An antibody Fv against a CBS domain-containing protein

We start with an antibody Fv set against a CBS domain-containing protein from Oxalobacteraceae, possibly just one domain of it. Nothing here is measured: structures and binding effects alike are computed predictions.

Target: MPPKKPFKPFANEADVLEIGNLMLENRLDRITISGDVDLTADKAGLALARRLHAQLGAVVEALEARELPERLPPPDAETVDNPFV

Starting Fv: VH: EVQLQESGPSLVKPSQTLSLTCSVTGDSVSSGLWSWIRKFPGNKLEYMGYIAAYGNIAYHPSLKSRISITRDTSKNQYYLQLNSVTTEDTATYYCARGTFGYWGQGTSVTVSS VL: DIVLTQSPATLSVTPGDSVSLSCRASQSVYYYLHWYQQKSHESPRLLIKYASELDSGIPSRFSGSGSGTDFTLSINSVETEDFGMYFCQQSADNPYTFGGGTKLEIK

Predicted complex (target, then binder):
Amino acid sequence: MPPKKPFKPFANEADVLEIGNLMLENRLDRITISGDVDLTADKAGLALARRLHAQLGAVVEALEARELPERLPPPDAETVDNPFV
Amino acid sequence: EVQLQESGPSLVKPSQTLSLTCSVTGDSVSSGLWSWIRKFPGNKLEYMGYIAAYGNIAYHPSLKSRISITRDTSKNQYYLQLNSVTTEDTATYYCARGTFGYWGQGTSVTVSS
Amino acid sequence: DIVLTQSPATLSVTPGDSVSLSCRASQSVYYYLHWYQQKSHESPRLLIKYASELDSGIPSRFSGSGSGTDFTLSINSVETEDFGMYFCQQSADNPYTFGGGTKLEIK
């Protein structure tokens, strides 16, 4: 089984990862997960669920490996365009 | 089924700005990832860049100083703007959905004086 | 940039022949390698995604294999509608890149 693409959580403000119709957008201080997906009760759904589980595990590991504030401060008034604004 | 249709000028003069529109049906440009790809004479393909649902943008490094990809969710369209074109920008331009996948019909653009 | 090298550049065959097209990456793209067909005056059509997954509606005579750096698109018993250009594309690392293409033509 070939190794999966390394997605480096919180390493840049540009990279994306698509898992079915879900998309993870990488940022330095957060990852946005958007879209929807059916995890069907069949072999294809299991494979998709395993991809998602592995990726969330990588995110947890990245968070556990760093010092974390209790919560982030409010976003800066200076913003990047958000398609939902 | 997602459908993408490019529109814009077929002839642009050097040093001008190329502006193209992708009209999308069957999905919302506010979700997912929307890209531009071009095919040069001689069958060379270049992935120009994308815009993602929550603002991640990536541009090909060779284009970063003169490319802009934007969208208008009320019209369900997204746009390519390429500044300061030269004859080397002559190509067929495609809009596409995803980091790979489904492409529009393409629109031929010639940059010529 | 990850360079994708497709070979051969041109492949001349008779309908009914079986063929294999190669795509080689300059560094690992894992399984993030996709194959397209482009016929004259048409846009590219996705055939194979993630190295080996047949896209919906694509005939089963098409198949993909490989991982890492070496990938193959196979067409079992070429039909007349299969002639055209074939491109590989990687989505493993920005900027995403395409191979130079293989032209499949009638002998």

Numbering runs sequentially along each chain. Binder residues carry VH or VL; all others are the target's.

The VH loops lie across the target's strands. VH Leu33 rests on Val16 and Met23, VH Tyr50, Tyr54 and Asn56 hydrogen-bond around Ala14, Glu25 and Arg27, and VH Thr99 holds Glu18. VL Tyr30 covers Pro3 through Pro6, while VL Glu53 pairs with Arg51 on a helix. Each candidate is built on the best design so far, our baseline.

1. On this prediction, VH N56F+I57V would make binding much weaker. VH Asn56 hydrogen-bonds to Arg27 and the backbones of Asp15 and Asn26, which phenylalanine cannot do. VH Ile57 only grazes Ala14, so the asparagine is the likelier loss.

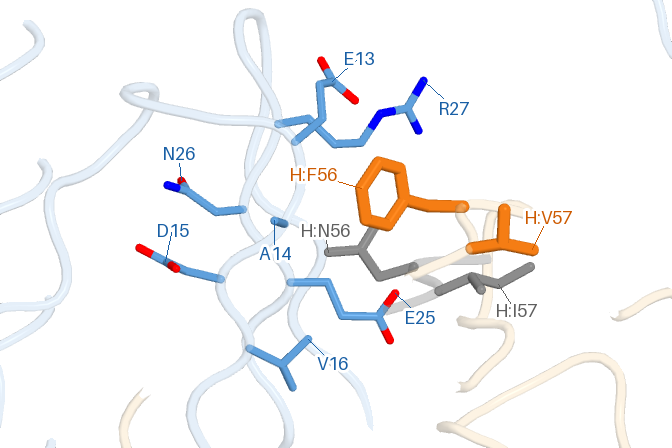
VH N56F+I57V near Asp15, Asn26 and Arg27, with old side chains gray, new ones orange and target residues blue. Each close-up shows one of several predicted models, with close polar atoms joined by dashes; a bond that most other predictions lack is treated as absent in the text.

2. VH G55Y+N56Y is predicted to hinder binding severely, and no reliable placement emerges. Two large rings replace the asparagine and a glycine whose backbone bonds to Glu25, perhaps crowding the loop.

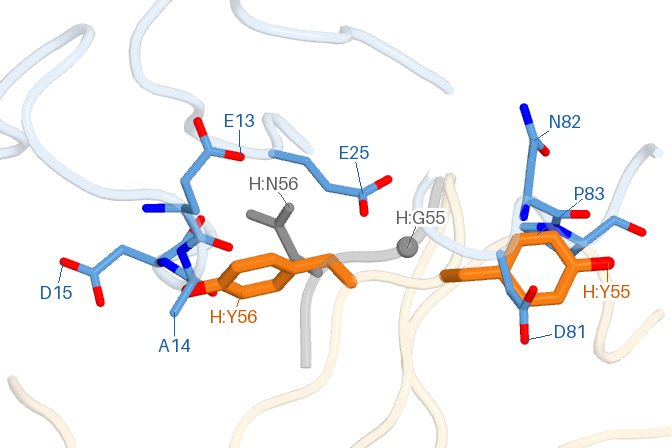
VH G55Y+N56Y laid onto the baseline's pose, near Ala14, Asp15 and Glu25.

3. In the VH N56R + VL A92Q variant, the modelled hold is far weaker. VL Ala92 has no lasting contact to lose. Arginine can donate hydrogen bonds, but is probably too long for the asparagine's site and brings positive charge toward Arg27.

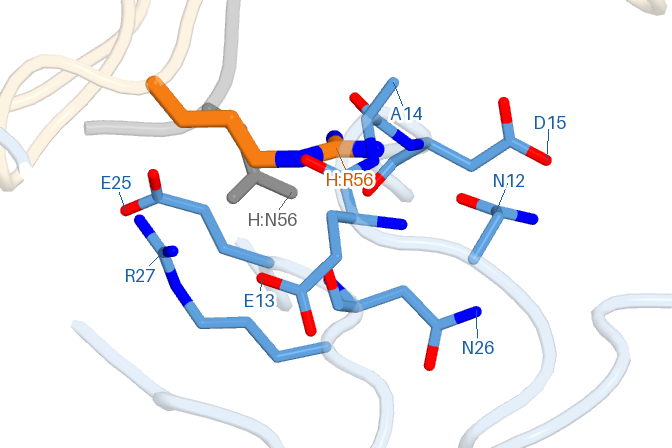
VH N56R laid onto the baseline's pose, near Asp15, Asn26 and Arg27.

4. With VH G55S + VL Y32K, the Fv is expected to bind far worse, and its position is uncertain. The VH loop may need glycine's flexibility, or lysine may suit greasy Leu17 less than the tyrosine that brushes it.

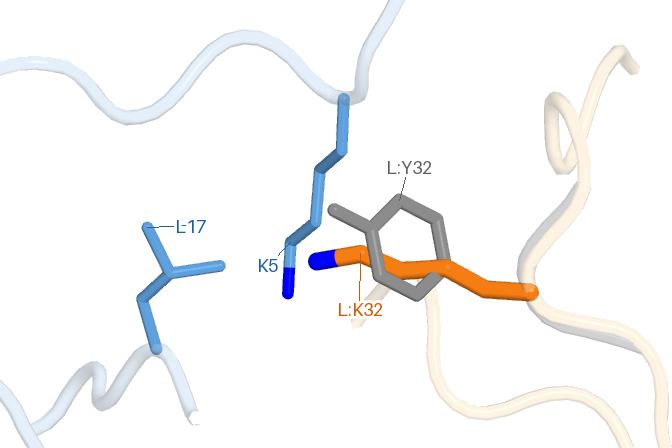
VL Y32K laid onto the baseline's pose, near Lys5 and Leu17.

5. Given VH A53S+Y54R + VL Y30D, the predicted complex is much less stable, with no dependable geometry. Two contacting rings go at once: VH Tyr54 from Thr32 and Ser34, and VL Tyr30 from the N-terminal stretch. We cannot apportion the blame.

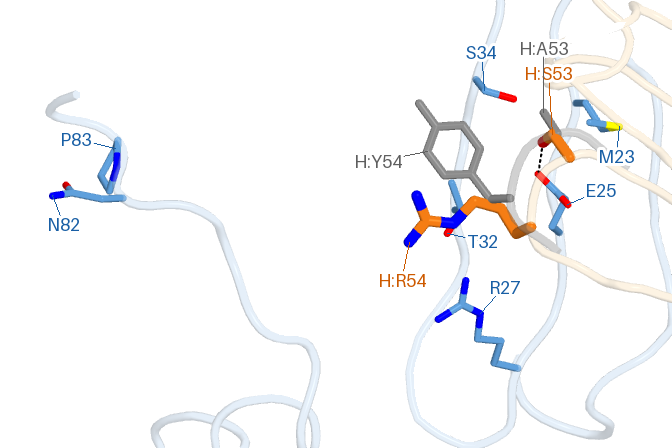
VH A53S+Y54R near Glu25, Arg27, Thr32 and Ser34.

6. As a result of VL Y31D+Y32F, predicted affinity is gained. VL Tyr31 only skims Pro3 and Lys4, whereas the aspartate forms a salt bridge with Arg51. VL Phe32 turns a glancing contact with Leu17 into packing against Leu17 and Pro6. Either may help, and both enter the baseline.

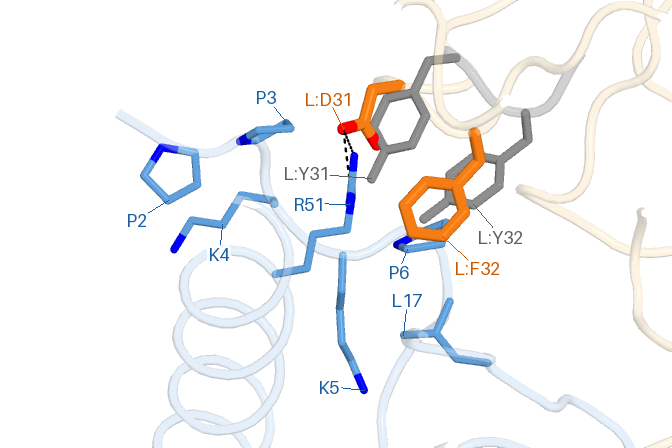
VL Y31D+Y32F near Pro6, Leu17 and Arg51.

7. VH Y54H+A58G + VL D31S would, by this calculation, weaken binding sharply. The new salt bridge goes, a smaller ring replaces VH Tyr54, and a faint contact with Ala14 is trimmed. With no trustworthy arrangement to inspect, the causes stay entangled.

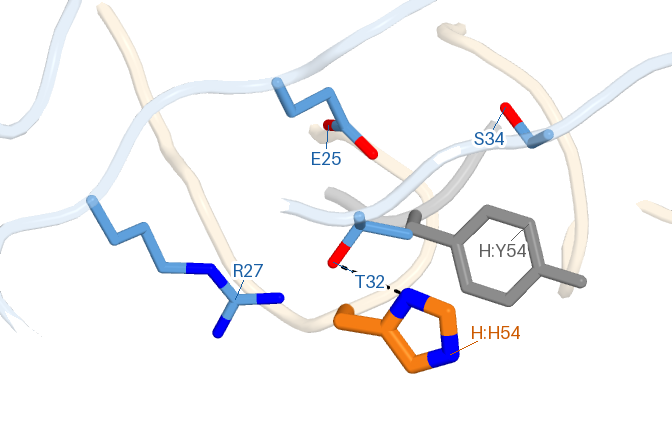
VH Y54H near Glu25, Arg27, Thr32 and Ser34.

8. VH A53S+F100S helps predicted binding. VH Ser53, like the alanine, just brushes Met23 and Glu25, now also Ser34, and VH Ser100 gives up a marginal contact with Glu18. VH Leu33 gains packing on Glu18, while VH Gly55 loses its bond to Glu25. These contacts don't clearly explain the gain, but both mutations carry forward.

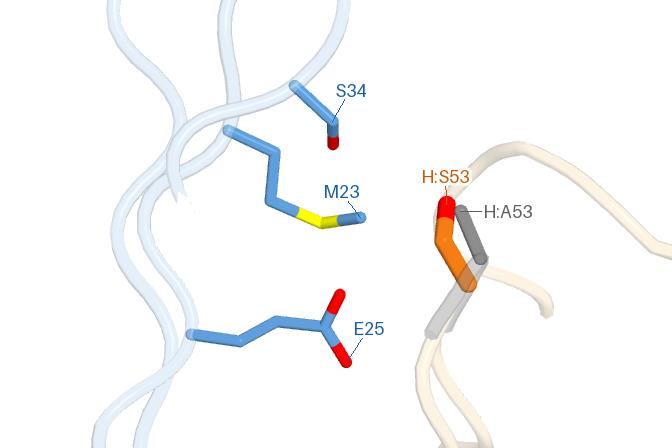
VH A53S near Met23, Glu25 and Ser34.

9. With VH Y54R + VL D31Y, the computed hold is much weaker and the placement unresolved. Restoring the VL tyrosine removes the charge pairing with Arg51, just as VH loses its ring against Glu25, Thr32 and Ser34.

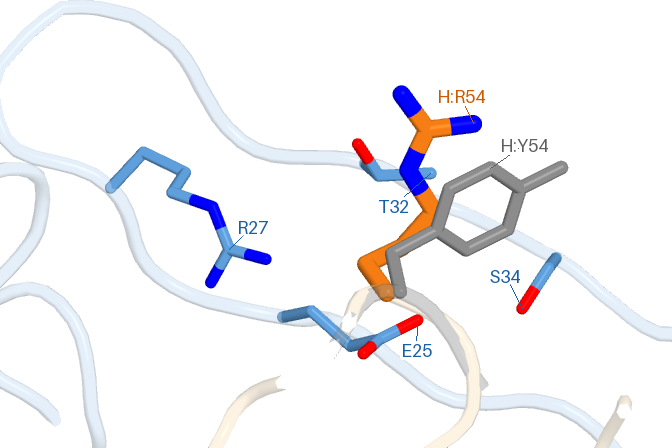
VH Y54R near Glu25, Arg27, Thr32 and Ser34.

10. Carrying VH Y54E + VL F32Y, the Fv is predicted to bind far worse. VH Glu54 loses the contacts with Arg27 and Ser34 and sits close to Glu25, where like charges probably repel. VL Tyr32 keeps Leu17 but trades Pro6 and Arg51 for Lys5, and VL Tyr96 loses its bond to the Val16 backbone.

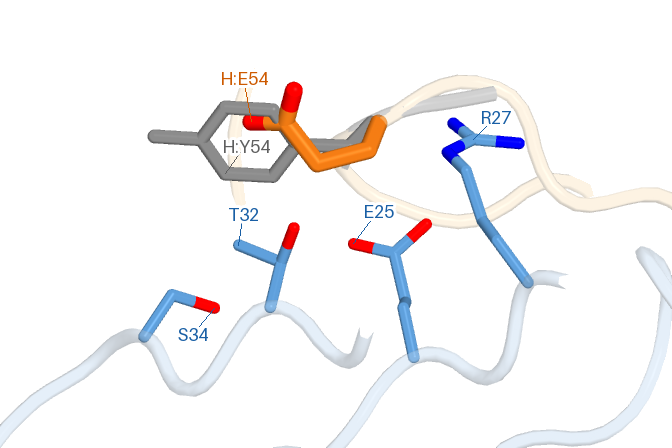
VH Y54E near Glu25, Arg27, Thr32 and Ser34.

11. With VH I51T+Y54W, we expect a far less stable complex. Tryptophan keeps the backbone bonds to Glu25 and Arg27 but misses Ser34, a small change for so large a drop. VH position 51 makes no steady target contact either way, so the threonine might act through the loop's shape.

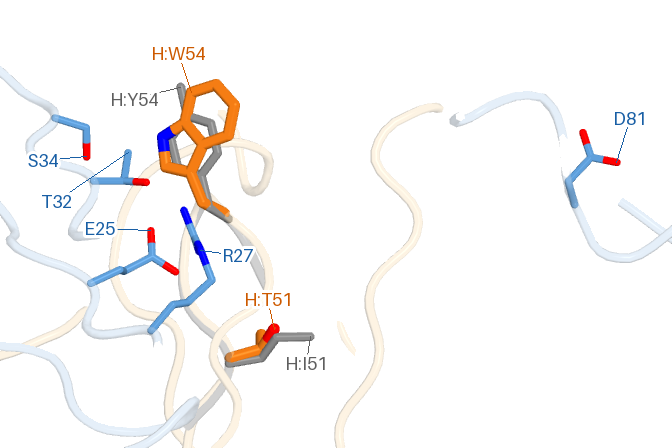
VH I51T+Y54W near Glu25, Arg27, Thr32 and Ser34.

12. Through VH Y50F+Y54F, predicted affinity is lost. Each mutation removes a hydroxyl. VH Phe54 keeps the tyrosine's contacts, while VH Phe50 still lies on Val16 but no longer bonds to the Ala14 and Val16 backbones. That points toward the VH Tyr50 hydroxyl, though VL Asn94 also loses a bond to Asp15.

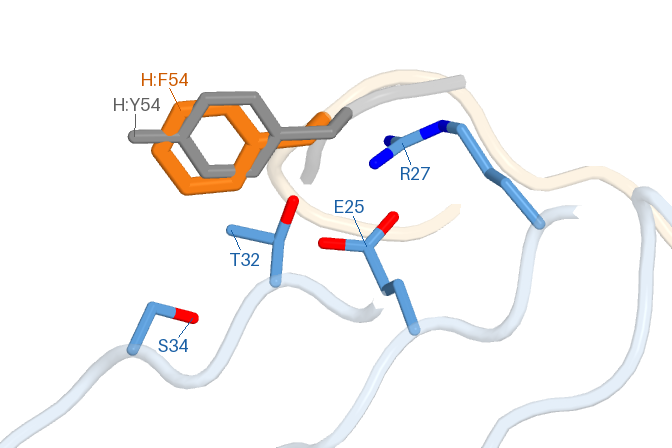
VH Y54F near Glu25, Arg27, Thr32 and Ser34.

13. On this prediction, VH G32D+Y54I would weaken binding greatly. VH Asp32 puts negative charge beside Glu18, and VH Leu33 stops packing there. VH Ile54 keeps the backbone bonds but misses Ser34. Repulsion and the missing ring could both contribute.

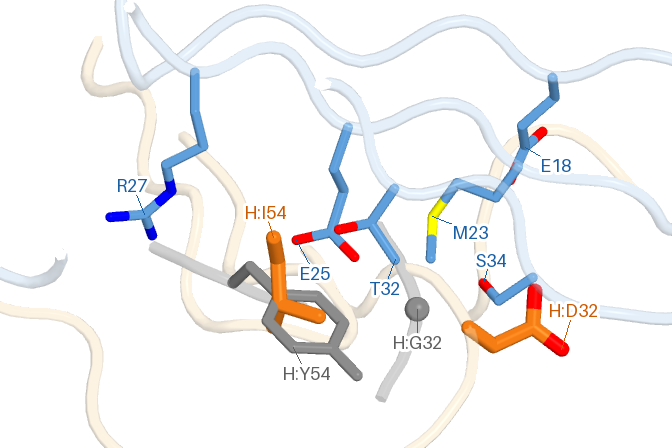
VH G32D+Y54I near Glu18, Met23, Glu25 and Thr32.

14. VL S91H+Y96T badly hinders modelled binding, leaving no convincing arrangement. Threonine is probably too short to repeat VL Tyr96's bond to the Val16 backbone, and histidine adds bulk where serine just reaches Leu17.

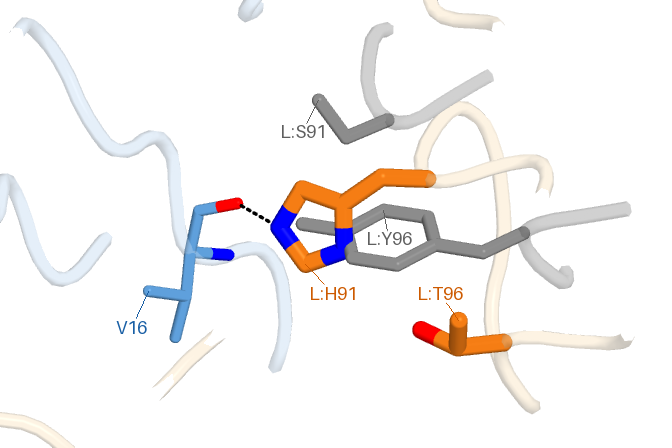
VL S91H+Y96T near Val16.

15. In the VH S30T + VL Y30V+D93S variant, the predicted hold is stronger. VL Val30 abandons the tyrosine's packing and hydrogen bonds along Lys4 to Pro6, so those seem dispensable. VL Ser93 removes a negative charge near Asp15, plausibly easing repulsion, while VH position 30 stays clear of the target. All three join the baseline.

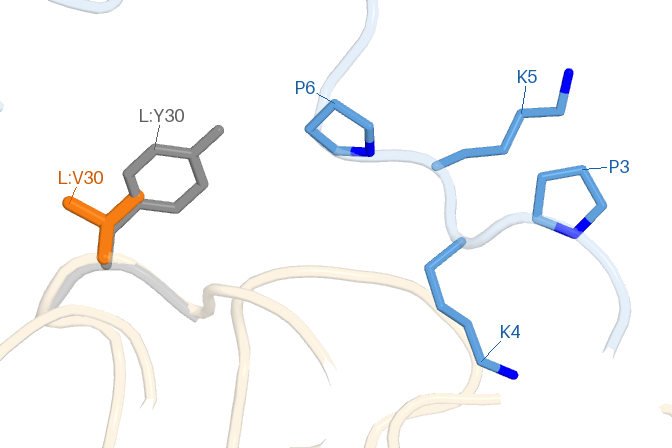
VL Y30V near Pro3, Lys4, Lys5 and Pro6.

16. With VH Y54R+T99I, the Fv is expected to bind worse. VH Arg54 still lies against Glu25 and Thr32 but loses the backbone bond to Arg27. VH Ile99 keeps its backbone bond to Glu18, yet offers only packing where threonine's hydroxyl bonds to that acid.

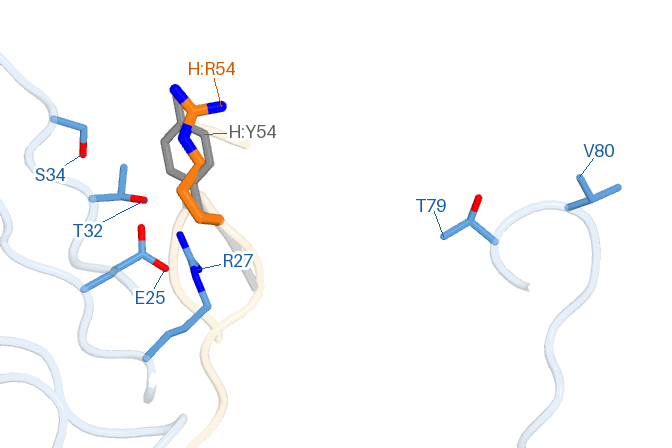
VH Y54R near Glu25, Arg27 and Thr32.

17. Given VH Y50E+S53A + VL A92K, the computed complex is far less stable and its geometry doubtful. The latter two positions touch the target only lightly. Suspicion falls on the glutamate, which removes the ring covering Val16 and the hydroxyl bonding to the Ala14 and Val16 backbones.

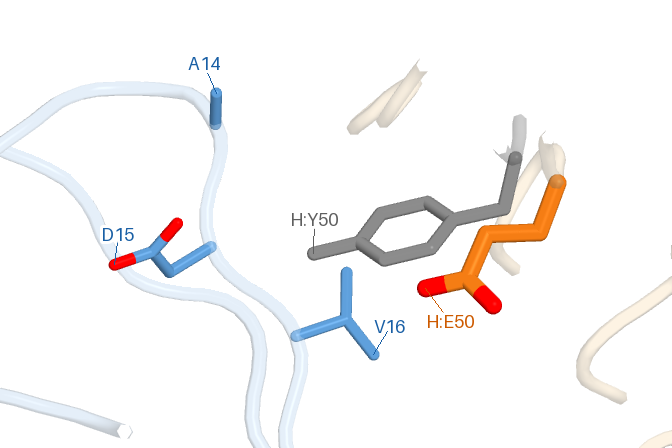
VH Y50E near Ala14, Asp15 and Val16.

18. With VH N56F+G98R + VL S93R, much predicted affinity is lost, along with any clear placement. Bulky arginines replace small residues that graze Glu18 and Pro6, and the asparagine's side-chain hydrogen bonds are again forfeited.

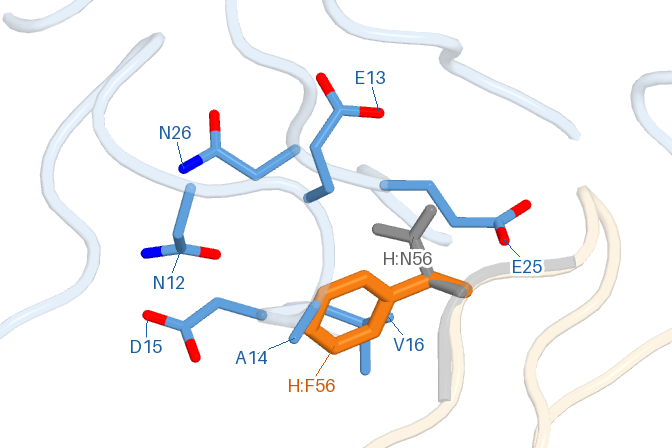
VH N56F laid onto the baseline's pose, near Asp15, Glu25 and Asn26.

The best design is candidate 15, carrying VH S30T+A53S+F100S and VL Y30V+Y31D+Y32F+D93S. It is predicted to bind far better than the start, with a confidently modelled interface.

Final Fv: VH: EVQLQESGPSLVKPSQTLSLTCSVTGDSVTSGLWSWIRKFPGNKLEYMGYIASYGNIAYHPSLKSRISITRDTSKNQYYLQLNSVTTEDTATYYCARGTSGYWGQGTSVTVSS VL: DIVLTQSPATLSVTPGDSVSLSCRASQSVVDFLHWYQQKSHESPRLLIKYASELDSGIPSRFSGSGSGTDFTLSINSVETEDFGMYFCQQSASNPYTFGGGTKLEIK

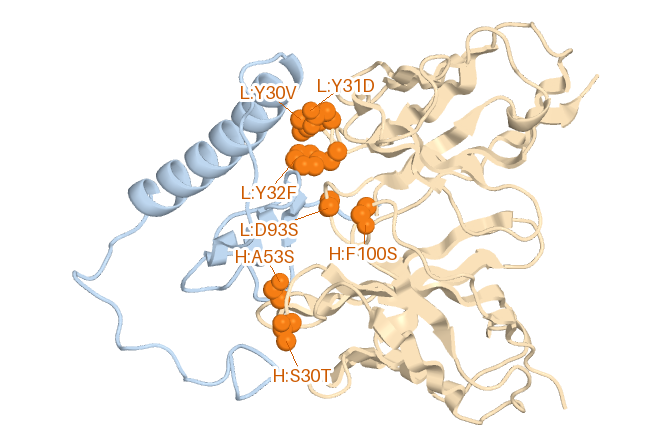
The final complex, target pale blue and binder pale orange, with side chains that differ from the start as orange spheres.

So what does this target want? The predictions favor polar groups that reach its backbone: asparagine at VH 56 for Asp15 and Asn26, and tyrosines at VH 50, VL 96 and VL 50 for Ala14, Val16, Glu18 and Gly20. They favor tyrosine at VH 54 against Glu25 and Thr32, threonine at VH 99 for Glu18, and asparagine at VL 94 for Asp15. Nonpolar VH Leu33, VH Ala52 and VL Phe32 cover Val16, Met23 and Leu17, while acidic VL Asp31 and Glu53 meet Arg51.

They disfavor bulk at VH 55 and 56, stripping hydroxyls that make hydrogen bonds, and acids near Asp15, Glu18 or Glu25. Since every candidate combines mutations, each single-position preference remains an inference.